# Fitting an antibody to a bacterial glutaredoxin domain

How does an antibody grip a surface where greasy side chains lie among exposed backbone groups and scattered charges? Covering a nonpolar patch is usually favorable, but a polar group buried along with it needs a partner to replace the water it loses. This is the problem posed by our target, a bacterial glutaredoxin domain-containing protein.

Target sequence: MSELLYITAEDCHLCEHSRTVLDQLGIERRELNVDSDDAMALAARGIPLSFLPVLTDGERVFAYGRFSAKRLAAELGIS

The starting antibody Fv has a heavy and a light variable domain: VH: QVQLVESGGGVVQPGGSLRLSCAASGFTFSENNMHWVRQVPGKGLEWVAIIQKNGDFIYYADSVQGRFTISRDNSKKTLFLRMNSLRAEDTAVYYCAKAEVGLPAMDYWGQGTLVTVSS VL: DIQMTQSPSTLSASVGDRVTITCRASQGISKKLAWYQQKPGKAPKLLIYKASSLQSGVPSRFSGSGSGTEFTLTITSLQPEDFATYYCQQYFYGYTFGQGTKVEIK

Predicted structure:
């Protein structure tokens, strides 16, 4: 399974809420600032980064904005 | 040559529905995120919606959330906007636009299709 | 929502003038800003992205600057084809356009 990436920014009011959802579900991820070189590489691959936060593996977007624990668990196949 | 051609505009009554299409050619449609942007005649631009190339990411302006649905068919190289519960303030020219791969801005736009919502 | 305010709303200028248009964001947007040109009856055309990067095919008399909340578009020697309406657009959170600046012949 590819590494999960959690893209955030300073002044991102939804990022703290959605981080709590990730923690509740025990989702391992690497957190990236939207202005980082790694995040710019995601944008170059077509991952939209104008509605943060975003959870992606670099190909698929699993969640964005205000995460729902129920929707995200279903999207990632977590019981 | 990149071409984006909108169609499906017309006159509709308030509360009505309309489906816009955007036919794409001259680029690999399946590699580009796509947008709808609208402009009231003689006024400024208002972003409406985005859909990611693979459909995983879809987002709407607050003004249309819950009423409009963006979708795409990559095999037919077509972008869609289904508009329900139309209001007078939805009257505008609707443009489809592509985001350049690696650029978050909208680099090519269609010529637009006029939607008029009136009694 | 991030609001974008352009100034001036209308600008009268002569061919050869240096023209400056300002765009102000209601909160910091880093350099996540684009500029578009729109001529009557035409779709917008991208000029600048990332606040200062010139889109391919755009003349070098166009330049952009700024970061955070305040941005400028400058045309160093206005040409007849530059009379148009200019829009800034942020893409830091959502996609919000400024209200436009119309550049007219003096």

Numbering runs sequentially along each chain, without an antibody numbering scheme. Binder residues are marked heavy or light, and all others belong to the target. Every structure and binding outcome here comes from computation, not measurement.

At the outset, heavy CDR-H2 lies along the target's P48, F51 and Y64, while light CDR-L3 meets S50 and F51. Each candidate makes one swap in the working design, the best so far, and is compared with it.

## Heavy N54K

Is heavy N54K predicted to bind more strongly than the working design? No, far more weakly. The asparagine hydrogen-bonds to the backbone of E59, whereas the lysine candidate has no reliable modelled placement on the target. A long, positive side chain may sit badly near R60, but without a trustworthy structure that is a guess.

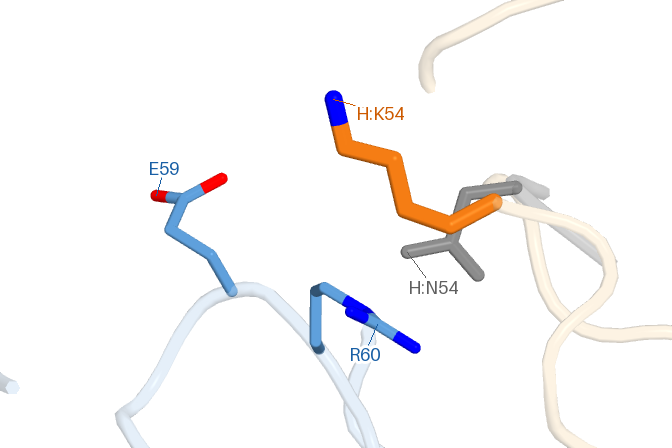
Heavy N54K near E59 and R60, with the old side chain gray, the new one orange and target residues blue. Here and below, any dashes link polar atoms that lie close in one sampled model; only those that persist from model to model count as bonds in the text.

## Heavy I58M

Does heavy I58M improve or worsen predicted binding? It worsens it. The isoleucine's backbone hydrogen-bonds to Y64, which methionine only grazes. Heavy N54 and heavy D56 also lose their holds on E59 and R60, despite new packing elsewhere. Perhaps the branched isoleucine steadies this stretch of backbone better than flexible methionine.

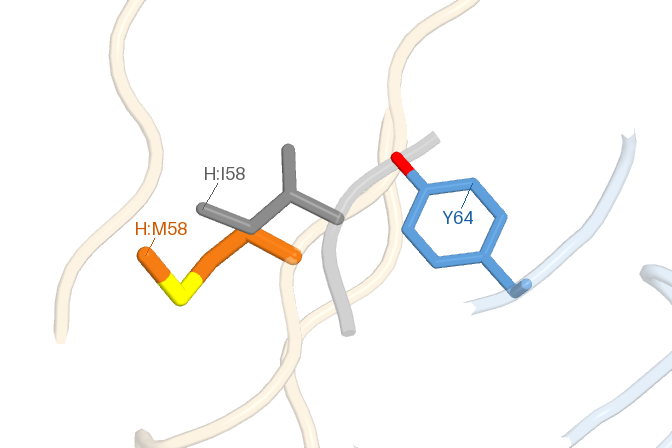
Heavy I58M beside the target's Y64.

## Heavy F57R

Does heavy F57R undermine what the working design does well? Yes, severely, in the prediction. Phenylalanine lies against P48, F51 and Y64, and with arginine no convincing complex emerges. The likely reason is that this cluster of rings suits a nonpolar partner and offers little to compensate a buried charge.

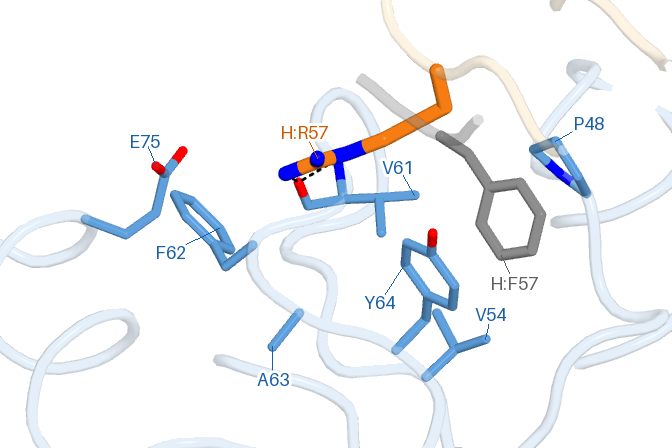
Heavy F57R among the target's P48, V61, Y64 and their neighbors.

## Heavy N33H

How does heavy N33H affect the computed favorability of binding? It goes down. Asparagine, in CDR-H1, hydrogen-bonds to the backbone of G46, but histidine hardly reaches that residue. Heavy K53 and heavy N54 lose their bonds to target backbone too. Although histidine can form hydrogen bonds, its larger ring probably has the wrong geometry here.

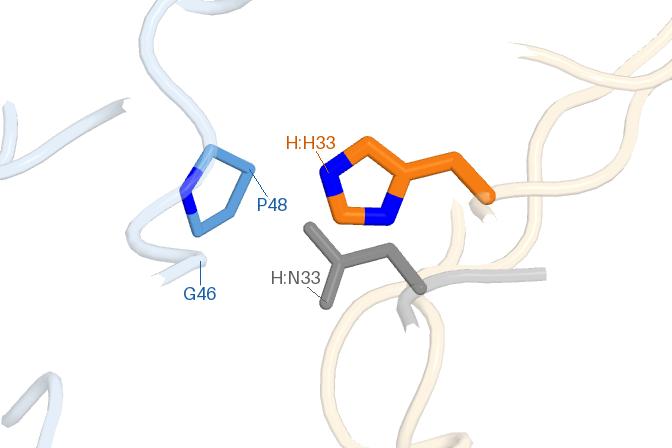
Heavy N33H near the target's G46 and P48.

## Heavy D56S

What does heavy D56S do to the modelled interaction? It loosens it. Aspartate packs against R60 and V61, forms a salt bridge with R60 and hydrogen-bonds to the backbone of V61. Serine keeps that hydrogen bond and still touches R60, but cannot supply the charge. This may be the cost, which new contacts from heavy Q52 and heavy F57 do not repay.

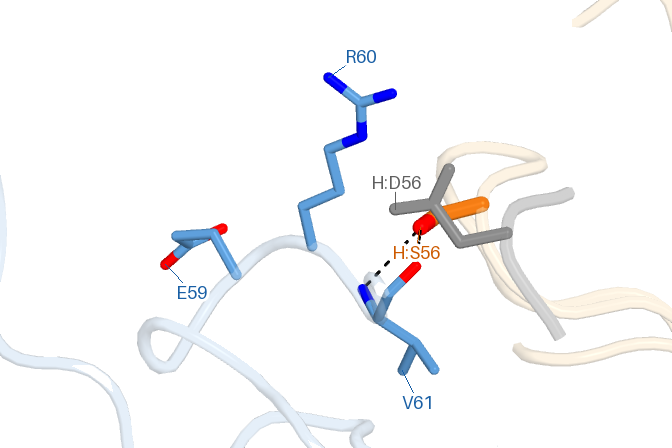
Heavy D56S beside the target's E59, R60 and V61.

## Heavy D56V

Would you expect heavy D56V to help the binder engage? No, it is predicted to hinder engagement. Valine replaces the aspartate's polar bonds with no lasting contact, and the hydrogen bonds from heavy N54 and heavy I58 disappear as well. Together, the two swaps suggest that aspartate suits this polar edge better than a small neutral residue.

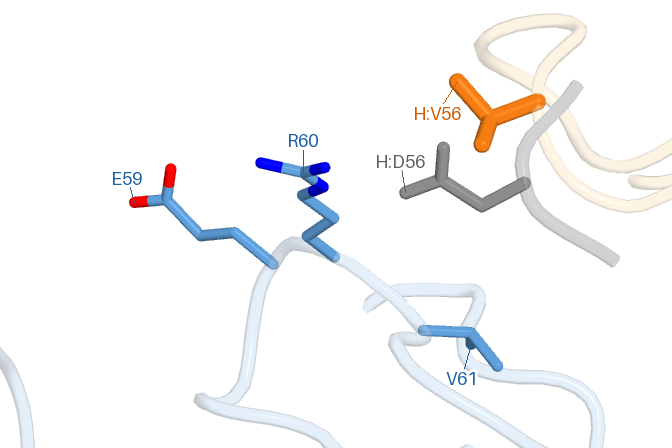
Heavy D56V beside the target's E59, R60 and V61.

## Heavy Y59W

Is heavy Y59W a stronger binder in the prediction? No, it is about equivalent. Tyrosine rests on F51, and the broader tryptophan reaches Y64 and G65 as well. Touching more of the target brings no evident benefit, so the working design keeps its tyrosine.

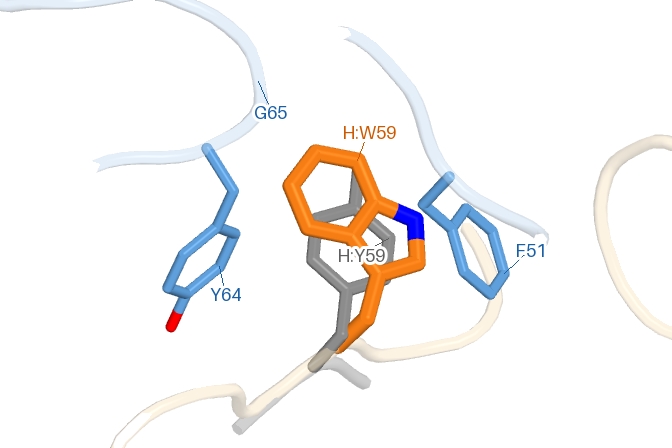
Heavy Y59W with the target's F51, Y64 and G65.

## Heavy I50K

Does heavy I50K make computed binding better or worse? Worse. Isoleucine packs against P48, while lysine instead hydrogen-bonds to S50, and the binder shifts on the target. Some new contacts form, but the bonds to the backbone of G46, R45 and E59 break. Satisfying the charged amine seems to come at the expense of the surrounding fit.

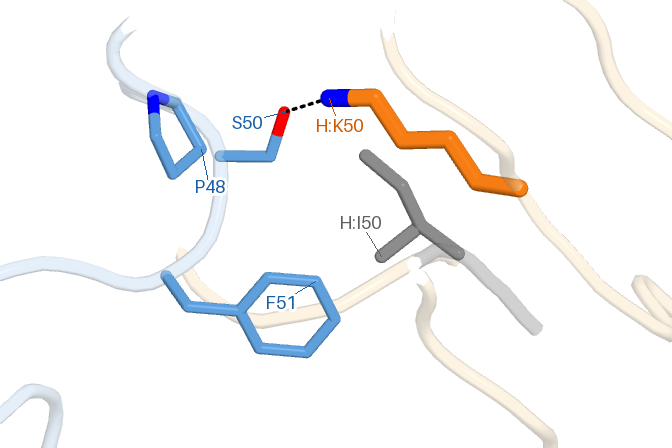
Heavy I50K near the target's P48, S50 and F51.

## Heavy Y59V

Does heavy Y59V erode the working design's predicted grip? No, it builds on it, and this candidate becomes the working design. Where tyrosine touches F51, valine touches both F51 and Y64. Heavy I50 gains packing on F51, heavy K53 on G46 and heavy F57 on V61.

Tryptophan also reaches Y64, so that contact alone is an unlikely explanation. A compact side chain may instead let its neighbors settle closer. Notice that the heavy D56 salt bridge and the heavy N54 hydrogen bond are lost, so neither appears indispensable.

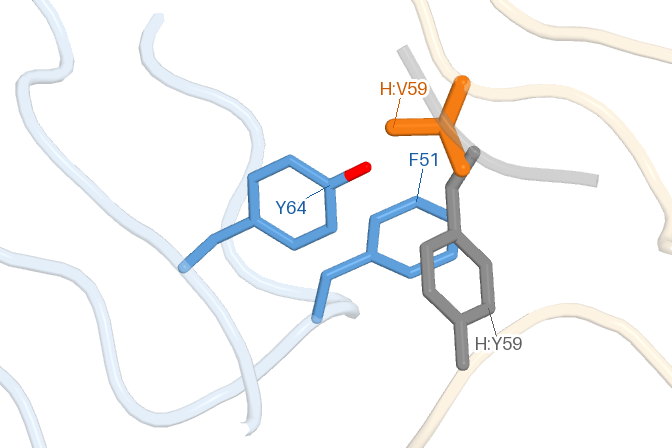
Heavy Y59V against the target's F51 and Y64.

## Light Y91D

What happens to the predicted favorability of binding with light Y91D? It goes up, and the swap is carried forward. Both residues hydrogen-bond to S50 through their backbone, so the contacts do not explain the gain. Replacing a bulky ring with a short acid might alter the shape or electrostatics of CDR-L3.

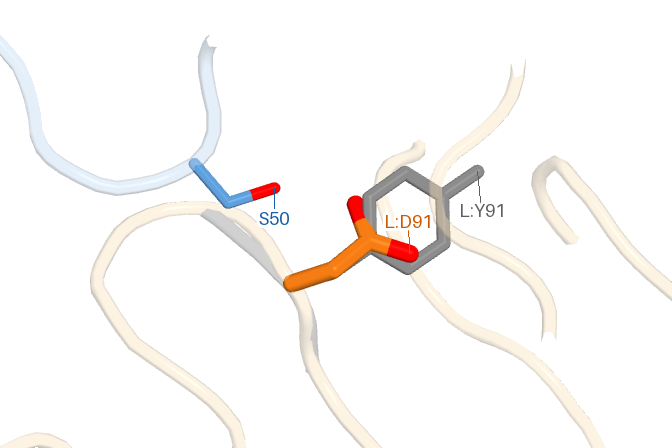
Light Y91D beside the target's S50.

## Heavy G102R

Does heavy G102R tighten or loosen the modelled interaction? It loosens it. Glycine, in CDR-H3, just brushes A43 and A44. Arginine packs on A44, while heavy V101 and heavy K53 gain contact with A44 and R45. These additions do not account for the decline, though the loop may need glycine's flexibility or dislike the extra charge.

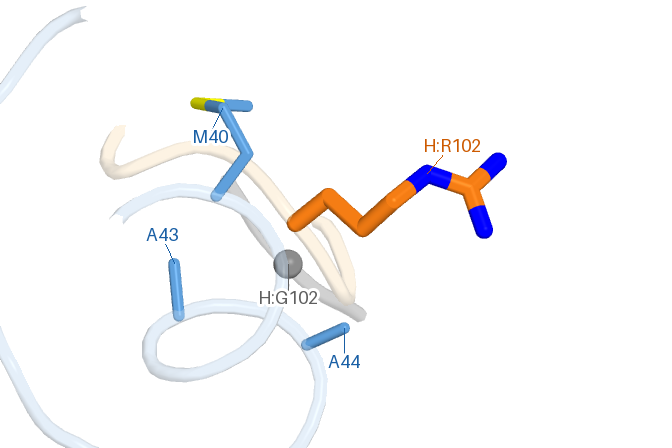
Heavy G102R near the target's M40, A43 and A44.

## Heavy K53P

Should heavy K53P help the binder engage? No, predicted engagement seems unaffected. Proline keeps the lysine's packing on G46 but drops its hydrogen bond to the backbone of R45. Heavy N33 loses its bond to G46 and heavy Q52 leaves P48, while heavy V101 gains A44. The changes may roughly cancel, and the lysine stays.

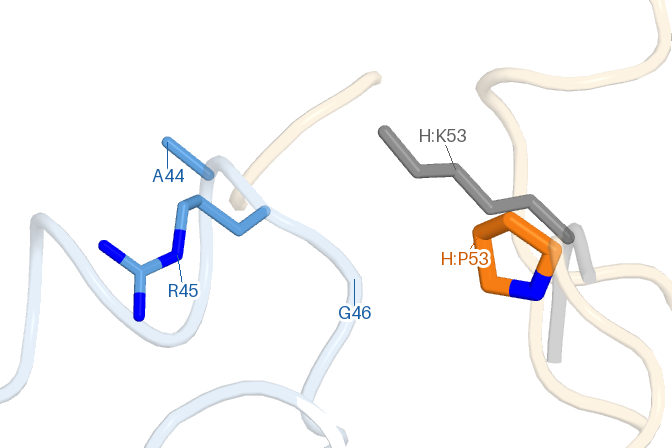
Heavy K53P with the target's A44, R45 and G46.

## Heavy N33L

Is heavy N33L expected to bind more tightly than the working design? No, more weakly. Leucine trades the hydrogen bond to G46 for packing on P48, while heavy I50 loses P48 and heavy Q52 loses its packing on G46. As with histidine, a larger residue seems to disturb its neighbors. Since the proline candidate loses the same hydrogen bond harmlessly, asparagine's size may matter as much as its bonding.

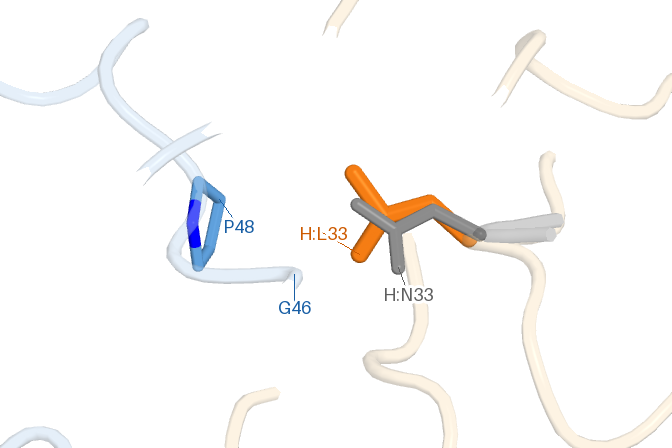
Heavy N33L near the target's G46 and P48.

## Light Y93G

Does light Y93G improve or worsen predicted binding? Neither, as it looks neutral. In the working design this tyrosine lies against L14, F51 and G65, whereas glycine merely skims S50. The contacts leave it unclear why losing so much costs so little. The tyrosine is retained, though its ring appears optional.

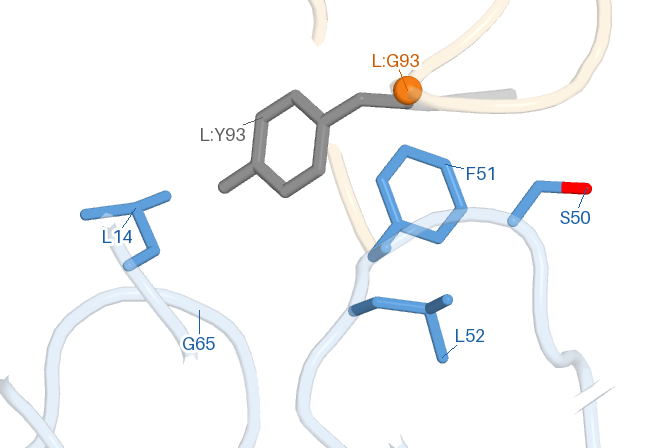
Light Y93G near the target's L14, S50, F51 and G65.

## Light F92M

Does light F92M undercut the working design? No, it is predicted to strengthen binding, and it is adopted. Phenylalanine packs on A9, while methionine packs on L52 and makes a backbone-to-backbone hydrogen bond with it. Light Y93 also exchanges F51 for C12. The slimmer, flexible side chain plausibly lets the loop approach closely enough for the backbones to pair.

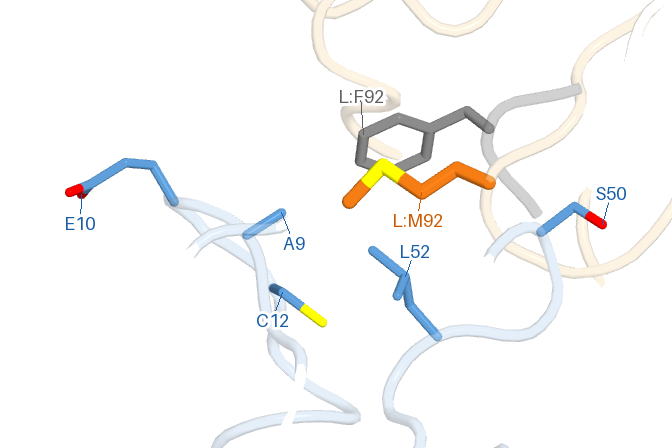
Light F92M among the target's A9, C12, S50 and L52.

## Heavy V59Y

How does the computed favorability of binding respond to heavy V59Y? It goes down, so valine stays. The restored tyrosine touches F51 and Y64 just as valine does, but heavy I50 loses its packing on P48. This supports the inference that a small residue here leaves its neighbors room to fit, an advantage that persists with both light-chain swaps present.

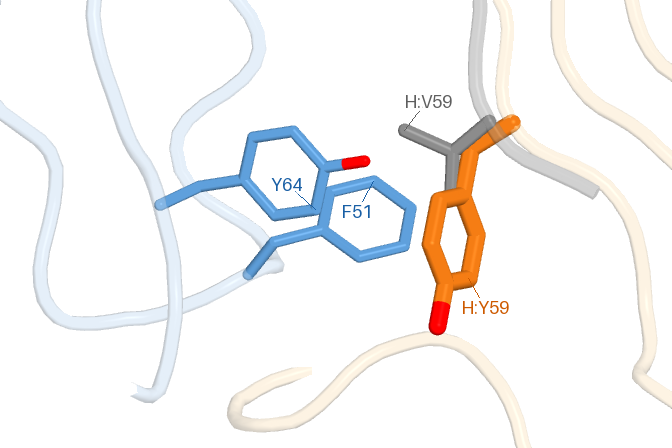
Heavy V59Y against the target's F51 and Y64.

## The resulting design

The best design combines heavy Y59V, light Y91D and light F92M. It is predicted to bind far better than the start, with a confidently modelled interface.

Its sequence is: VH: QVQLVESGGGVVQPGGSLRLSCAASGFTFSENNMHWVRQVPGKGLEWVAIIQKNGDFIVYADSVQGRFTISRDNSKKTLFLRMNSLRAEDTAVYYCAKAEVGLPAMDYWGQGTLVTVSS VL: DIQMTQSPSTLSASVGDRVTITCRASQGISKKLAWYQQKPGKAPKLLIYKASSLQSGVPSRFSGSGSGTEFTLTITSLQPEDFATYYCQQDMYGYTFGQGTKVEIK

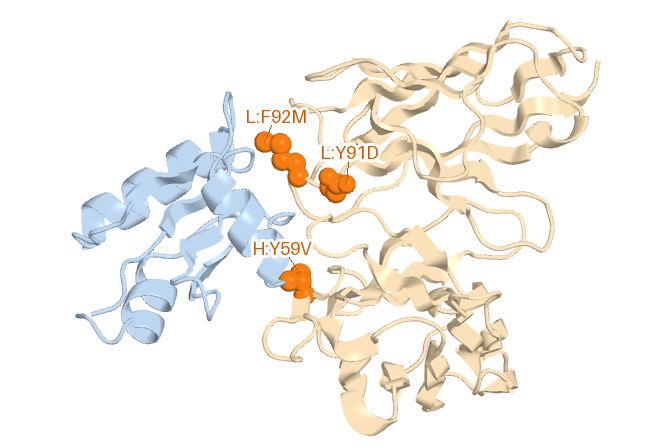
The final complex, with the target pale blue, the binder pale orange and the side chains that differ from the start as orange spheres.

## What this target wants

The predictions favor a close nonpolar fit around P48, F51 and Y64, with an aromatic ring at heavy 57, isoleucine at heavy 50 and compact valine at heavy 59. Heavy W47 and light Y95 also cover F51, though neither is varied here.

Around this core, they favor hydrogen bonds to target backbone. Small, polar heavy N33 and heavy Q52 meet G46, while light G94 and flexible light M92 pair with S50 and L52. Light K32 adds a salt bridge to D35. Aspartate is preferred to tyrosine at light 91, for unclear reasons. Heavy N54, D56 and I58 outperform their tested replacements, although none keeps a steady contact in the final model. Heavy 53 tolerates proline, and light 93 tolerates glycine.

The predictions argue against positive charge at heavy 50, 54, 57 and 102, and against extra bulk at heavy 33 and 59. On this surface, they favor a side chain that lets its neighbors fit over one that simply touches more of the target.